Biochemist: The target is a DNA-binding transcriptional regulator of the ArsR family, with this sequence: MVELSVTSLDSVFHALSDATRRAILRDVSREARTVGQIAEPYNMSLAAVSKHLQVLERADLIRREKKGNFRMVQLNADSLRAAQEWLAYYETFWTGQLDALQNYLETAETPGEDVRNGNSGTGTEEE

The starting minibinder has this sequence: PSLMEAIFAAVRRLFLDLARERGEVVDLNDPYDEIRMFVEGIAELLRFIRELLDEYFRRHGANQ

Predicted starting complex, target first:
């Protein structure tokens, strides 16, 4: 169960790191489209667009569906919702880490913790 | 590497690609900027995914 998260998330990040693939996802989120319809705004060959679609499909962000004689590409909302939940879990953790670091760096508060000359000793009891 | 380290590496790549597309300069030598990049990259992904789902369900969920 946990394993799927790591592998899936890496694929999702890779897929979403390209601006063309993000634009394609916006297009198919509005309605299913054929590969030709997807390719038209980018002035790319159908082969180049198909390569992007393979990456999106490996990340489970789109699926292909046949409607009549046409092959349509549409958003896979269930997989996106699952990815959203997983990312939100990690966002909360990392936001807390960033807030803590920012507070430490921005305040010139007494660095009560930095002093360690103090105790030395604590290890004291043994050291 | 831990799961968190694997995620960090993937998000770092995404954030840098997005920054490049926007013409932003990011200083990777500053550890604070590196963590900020990670947090903001995840937030950007979540915002983007929410936009996709909102658009999808506007079209499909409202019909249901």
């Amino acid at each position: 169960m946990v394993e799927l998260s790591v592998t899936s998330l890496d694929s999702v990040f890779h897929a979403l790191s390209d601006a063309t693939r993000r634009a394609i996802l916006r297009d198919v989120s509005r309605e299913a489209r054929t590969v030709g319809q997807i390719a038209e705004p980018y002035n790319m060959s159908l082969a180049a667009v198909s390569k992007h679609l393979q990456v999106l499909e490996r990340a489970d962000l789109i699926r292909r569906e046949k409607k009549g004689n046409f092959r349509m590409v549409q958003l896979n909302a269930d997989s996106l919702r699952a990815a959203q939940e997983w990312l939100a879990y990690y966002e909360t953790f990392w936001t807390g880490q960033l807030d803590a670091l920012q507070n430490y760096l921005e305040t010139a508060e007494t660095p009560g913790e930095d002093v360690r000359n103090g105790n030395s000793g604590t290890g004291t009891e043994e050291e | 590497p831990s799961l968190m380290e694997a995620i960090f590496a993937a998000v770092r790549r995404l954030f840098l690609d997005l920054a490049r597309e926007r013409g932003e300069v990011v200083d990777l030598n500053d550890p604070y900027d590196e963590i900020r990049m990670f947090v903001e990259g995840i937030a950007e992904l979540l915002r983007f995914i929410r936009e996709l789902l909102d658009e999808y369900f506007r079209r499909h969920g409202a019909n249901q």

Structural biologist: All structures and binding effects here are predictions from modelled interfaces, not measurements.

Biochemist: What does the binder replacement Val39Arg do?

Structural biologist: It is predicted to stabilize the complex, and this mutant becomes the incumbent, the design that further replacements are built on and compared with. Val39, in the binder's second helix, rests against target Trp94, Thr95 and Leu98. Arginine keeps only Leu98 of these, but adds a salt bridge to target Asp99 and a hydrogen bond to Gln102. Its long stem probably suits a spot where nonpolar surface borders polar partners.

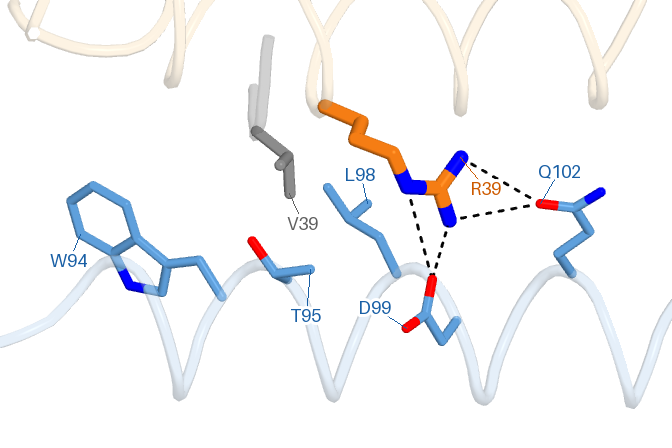
Val39Arg is shown with the old side chain in gray, the new one in orange, and target Trp94, Thr95, Leu98, Asp99 and Gln102 in blue. Dashes in these pictures mark polar contacts in a single prediction; a bond that most other predictions lack is treated as absent in the text.

Biochemist: How about Arg50Tyr/Leu53Trp, further along that helix?

Structural biologist: Predicted stability is about the same, so the incumbent stays. Tyr50 touches target Gln84, as arginine does, and adds a hydrogen bond to it. Trp53 retains leucine's contacts with target Ala77, Leu80 and Gln84, reaches Arg81 and hydrogen-bonds to the Ala77 backbone. The larger rings make more contacts without an evident net benefit.

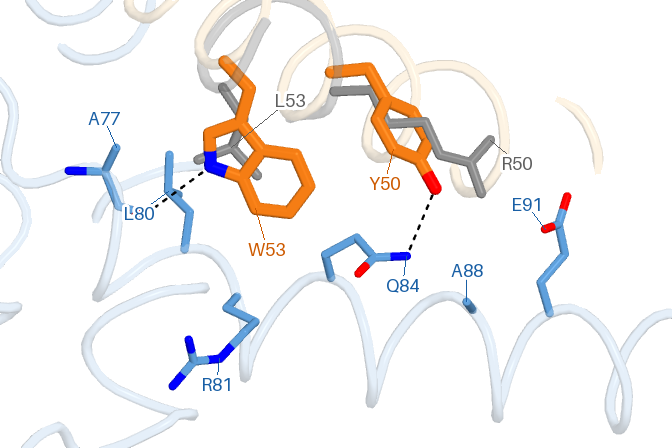
Arg50Tyr/Leu53Trp is shown with target Ala77, Leu80, Arg81 and Gln84.

Biochemist: And Tyr32Arg, near the start of the second helix?

Structural biologist: That leaves the modelled complex about as stable as before, and it is not kept. Tyr32 lies against target Gln102, Leu105, Glu106 and Glu109, with hydrogen bonds to Glu109 and the Glu106 backbone. Arginine only grazes Glu109. The contacts do not explain why losing so much costs so little.

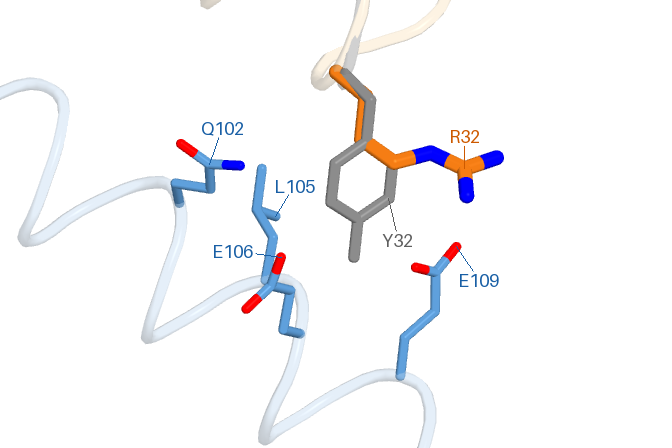
Tyr32Arg appears beside target Gln102, Leu105, Glu106 and Glu109.

Biochemist: What happens with Ala6Arg in the first helix?

Structural biologist: This mutant is predicted to destabilize the complex, so alanine stays. Ala6 sits against target Asp10 and Phe13. Arginine forms a salt bridge with Asp10 but loses Phe13, while binder Leu3 loses target Asp10, Phe13 and Trp86. Other first-helix contacts appear, suggesting that the bulky side chain shifts the helix at a cost the salt bridge cannot repay.

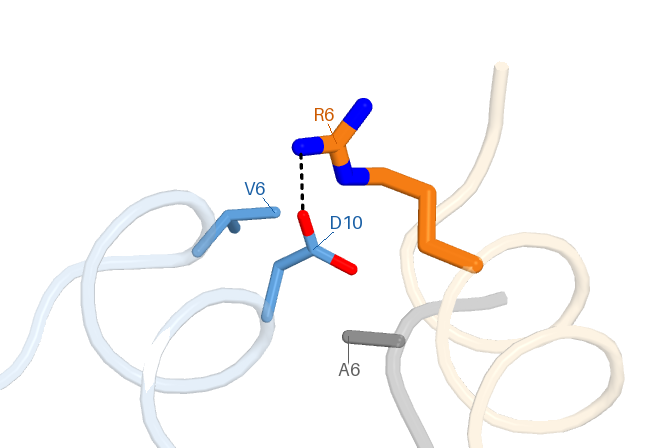
Ala6Arg is shown near target Val6 and Asp10, with the old binder laid onto the new pose.

Biochemist: What about Tyr56Arg, toward the end of the second helix?

Structural biologist: The prediction is a stabilized complex, making this the new incumbent. Tyr56 touches target Leu75 and Ala77, whereas arginine touches only Leu75, and binder Ile7 also loses target Trp94. No new salt bridge or hydrogen bond appears, so the contacts leave the gain unexplained.

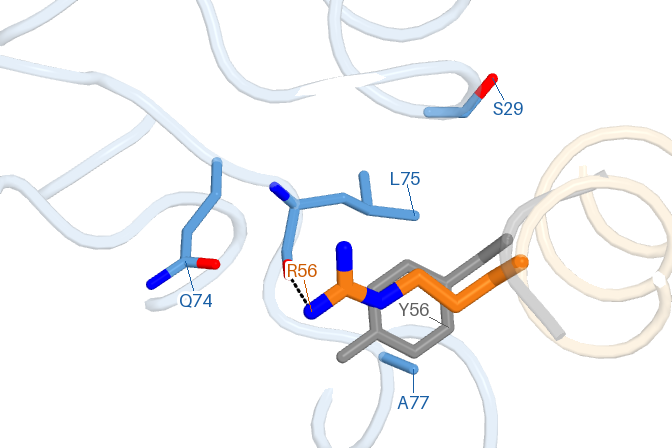
Tyr56Arg is drawn with target Ser29, Gln74, Leu75 and Ala77.

Biochemist: How does Ile42Tyr fare, in the middle of that helix?

Structural biologist: It is predicted to stabilize the complex and joins Arg39 and Arg56 in the incumbent. Ile42 contacts only target Glu91. Tyrosine spreads across target Leu87, Tyr90, Glu91 and Trp94 and hydrogen-bonds to the Leu87 backbone. I infer that the ring fills space isoleucine leaves open, while its hydroxyl finds a polar partner.

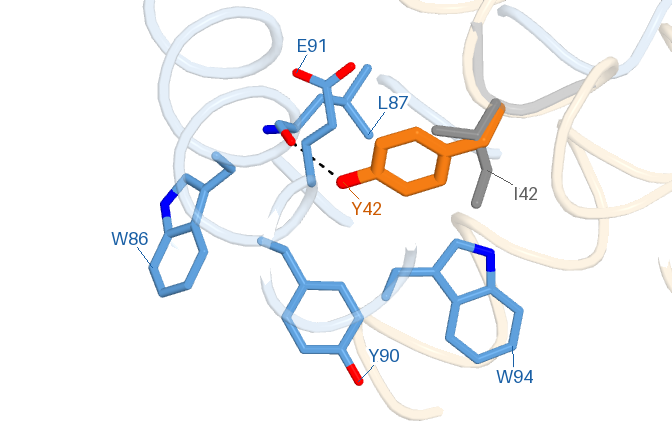
Ile42Tyr is shown among target Trp86, Leu87, Tyr90, Glu91 and Trp94.

Biochemist: And Leu46Gln, one turn along?

Structural biologist: Computed stability hardly changes, and leucine is retained. Leu46 meets target Gln84 and Leu87. Glutamine keeps Leu87 and trades the Gln84 contact for a hydrogen bond to target Glu91. That bond may offset the loss of nonpolar surface, letting either side chain serve here.

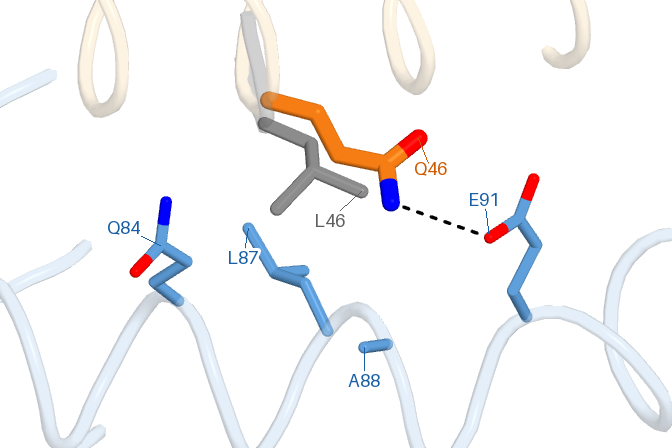
Leu46Gln appears with target Gln84, Leu87, Ala88 and Glu91.

Biochemist: What does Asp17Asn do in the first helix?

Structural biologist: It is predicted to destabilize the complex greatly, so the incumbent stands. Asp17 makes a salt bridge with target Arg22. Asparagine, similar in size but neutral, loses that bridge and hydrogen-bonds to target Ser17 instead. Binder Leu3 also gives up target Leu9, Asp10 and Phe13. The charge pair probably helps position the first helix, and a new bridge from binder Arg13 to target Asp10 does not make up for it.

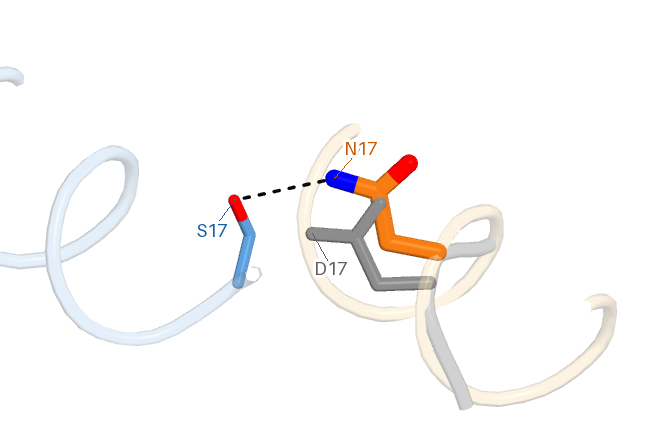
Asp17Asn is shown beside target Ser17, with the old binder superimposed on the new pose.

Biochemist: What about Pro31Val, where the second helix begins?

Structural biologist: Strong destabilization is predicted, and proline stays. Both residues touch target Leu105, and the scattered contact changes elsewhere offer no clear cause. Proline often suits the first turn of a helix, while valine's branched side chain is less comfortable in helices, so the reason may lie in the binder's own shape.

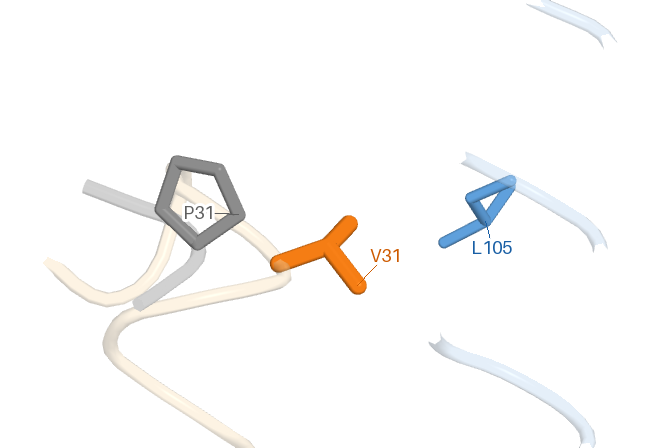
Pro31Val is drawn next to target Leu105.

Biochemist: And Glu55Asp, toward the other end of that helix?

Structural biologist: The complex is predicted to be about equally stable, so glutamate remains. Both acids lie against target Ser29 and Arg30, and the shorter aspartate adds a salt bridge to Arg30. A bridge near the edge of an interface may be worth little because water competes for both charges.

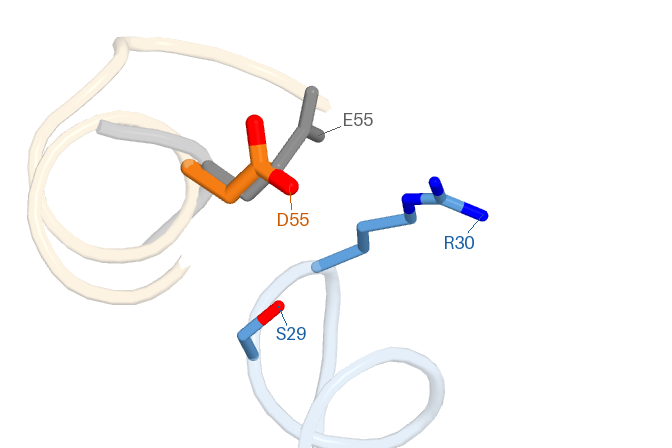
Glu55Asp is shown with target Ser29 and Arg30.

Biochemist: How does the second-helix mutant Leu45Glu/Arg50Tyr come out?

Structural biologist: It is predicted to destabilize the complex severely and is dropped. In the incumbent, Leu45 nestles against target Phe13, Leu16 and Leu87, and Arg50 touches target Gln84. The mutant cannot be placed reliably on the target, so its contacts are unknown. Burying a charge in that hydrophobic patch is a plausible cause, especially as Tyr50 is tolerated alongside Trp53, but neither replacement is tested alone.

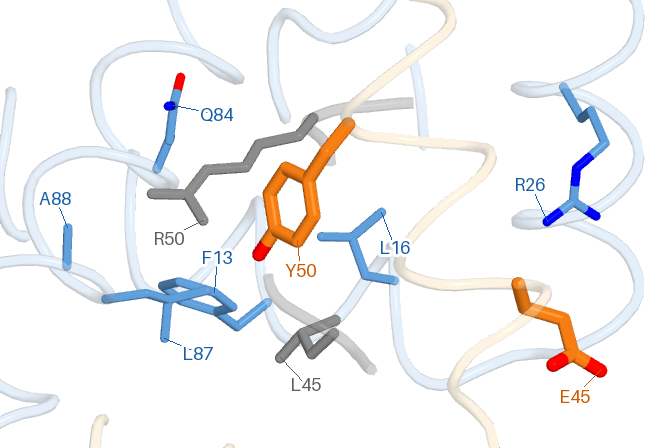
Leu45Glu/Arg50Tyr is laid onto the earlier design's pose, near target Phe13, Leu16, Gln84 and Leu87.

Biochemist: What about Arg13Met in the first helix?

Structural biologist: Predicted stability is essentially unchanged, and the incumbent keeps arginine. Either side chain touches target Ser17. Methionine is also long and flexible but uncharged, which suggests that the positive charge here contributes little.

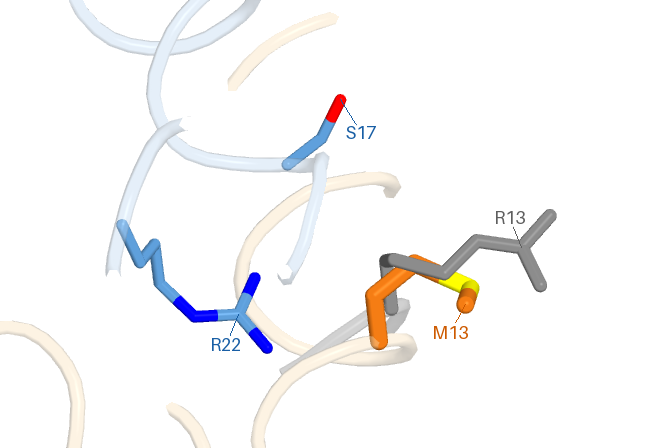
Arg13Met appears beside target Ser17 and Arg22.

Biochemist: And Ile49Phe in the second helix?

Structural biologist: The replacement is expected to destabilize the complex and is not carried forward. Ile49 fits against target Leu16, Leu80 and Gln84. Phenylalanine adds target Ala83 and Leu87, but binder Leu45 loses target Leu16, and binder Leu46 shifts from target Gln84 to Ala88 and Glu91. The ring may crowd an already well-filled region, disturbing its neighbours even as it touches more.

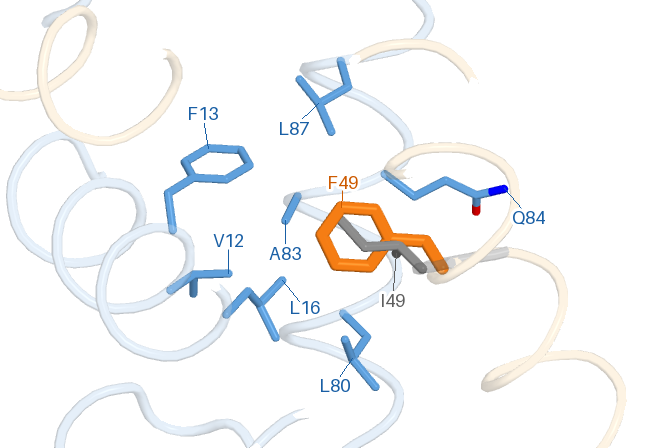
Ile49Phe is shown among target Leu16, Leu80, Ala83, Gln84 and Leu87.

Biochemist: What does Ile7Val/Glu55Val do, with one replacement in each helix?

Structural biologist: It has no clear effect on predicted stability, so neither is kept. Val7 holds isoleucine's contact with target Phe13 and exchanges Leu87 for Trp86. Val55 still touches target Arg30 but loses Ser29. Taken with the aspartate mutant, this suggests that binder position 55 is fairly permissive.

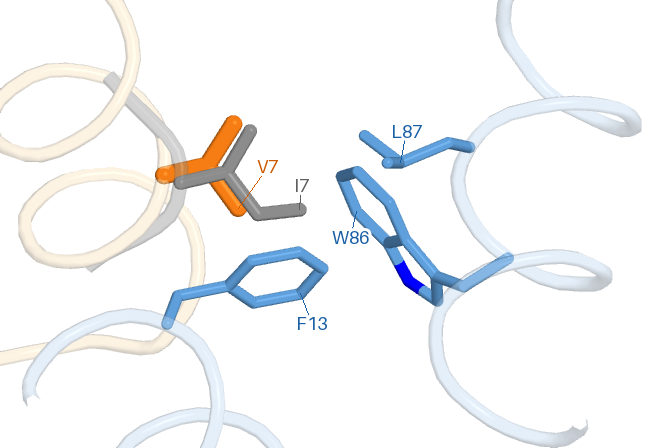
The Ile7Val replacement is drawn with target Phe13, Trp86 and Leu87.

Biochemist: How about Ile7Leu/Arg13Ser, both in the first helix?

Structural biologist: Together they are predicted to stabilize the complex, and both enter the incumbent. Leu7 keeps target Phe13 and swaps Leu87 for Trp86. Where Arg13 simply touches target Ser17, serine also hydrogen-bonds to its backbone and to target Arg22. Binder Ala6 gains target Phe13 and His14, and binder Ala10 gains target Leu16. The helix seems to settle more closely, though the credit cannot be assigned to either replacement alone.

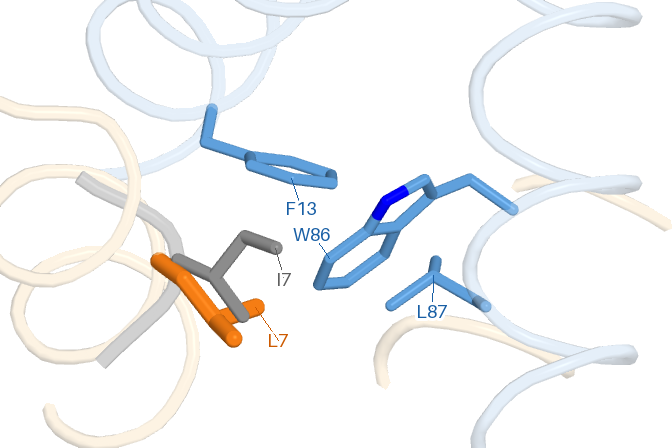
The Ile7Leu replacement is drawn with target Phe13, Trp86 and Leu87.

Biochemist: What happens with Phe48Gln/Ile49Gln in the second helix?

Structural biologist: A large destabilization is predicted, and the incumbent is unchanged. Phe48 lies along target Arg22 and Arg26, whereas Gln48 only brushes Arg22. Ile49 contacts target Leu16, Leu80 and Gln84, whereas Gln49 keeps just Leu80. Polar amides probably cover these leucines and arginine stems poorly, although each replacement's share is unknown.

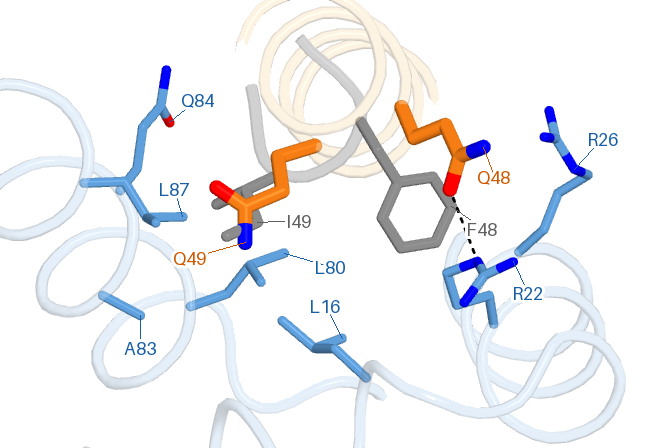
Phe48Gln/Ile49Gln is shown with target Leu16, Arg22, Arg26, Leu80 and Gln84.

Biochemist: And Ile35Arg/Phe48Ile, in the same helix?

Structural biologist: This pair is predicted to destabilize the complex and is set aside. Ile35 covers target Leu98, Leu101 and Gln102, but arginine retains only Leu98. Ile48 keeps target Arg22 and loses Arg26. Binder Tyr32 also parts from target Leu105 and Glu106. Thinner packing at either replaced position, or both, could account for the result.

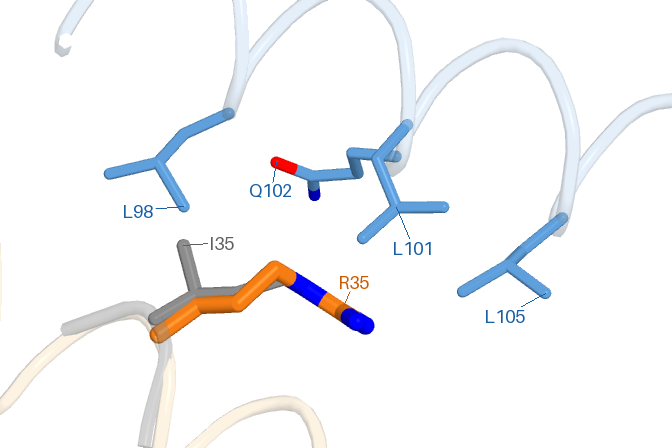
The Ile35Arg replacement appears with target Leu98, Leu101, Gln102 and Leu105.

Biochemist: Which design ranks highest overall?

Structural biologist: The incumbent carrying Ile7Leu/Arg13Ser/Val39Arg/Ile42Tyr/Tyr56Arg, which is predicted to form a far more stable complex than the starting binder. Its sequence is: PSLMEALFAAVRSLFLDLARERGEVVDLNDPYDEIRMFREGYAELLRFIRELLDERFRRHGANQ

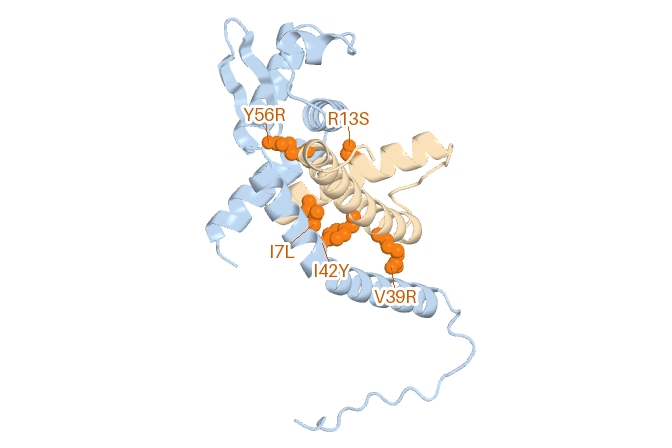
The whole final complex shows the target in pale blue and the binder in pale orange, with side chains that differ from the start as orange spheres.

Biochemist: So what does this target want from a binder?

Structural biologist: The predictions favor a hydrophobic centre with well-matched sizes. Binder Leu45 and Ile49 cover the patch formed by target Phe13, Leu16, Leu80 and Leu87, with binder Phe48 against target Arg22 and Arg26 and binder Ile35 against target Leu98 and Leu101, though much of that evidence comes from paired replacements. Binder position 42 benefits from tyrosine's larger ring and hydrogen bond.

Around that centre, they favor an acid at binder position 17 for target Arg22 and arginine at 39 for target Asp99. The first helix does best with a small Ala6 and the Leu7 and Ser13 combination. Binder Pro31 and Arg56 are also preferred, for reasons the contacts do not reveal, while positions 32, 46, 50, 53 and 55 appear more tolerant.

They argue against extra bulk at binder positions 6 and 49, neutralizing Asp17, exchanging Pro31 for valine, and putting charged or polar side chains into the hydrophobic centre. An added contact is no guarantee of a predicted gain, particularly when the neighbouring residues lose theirs.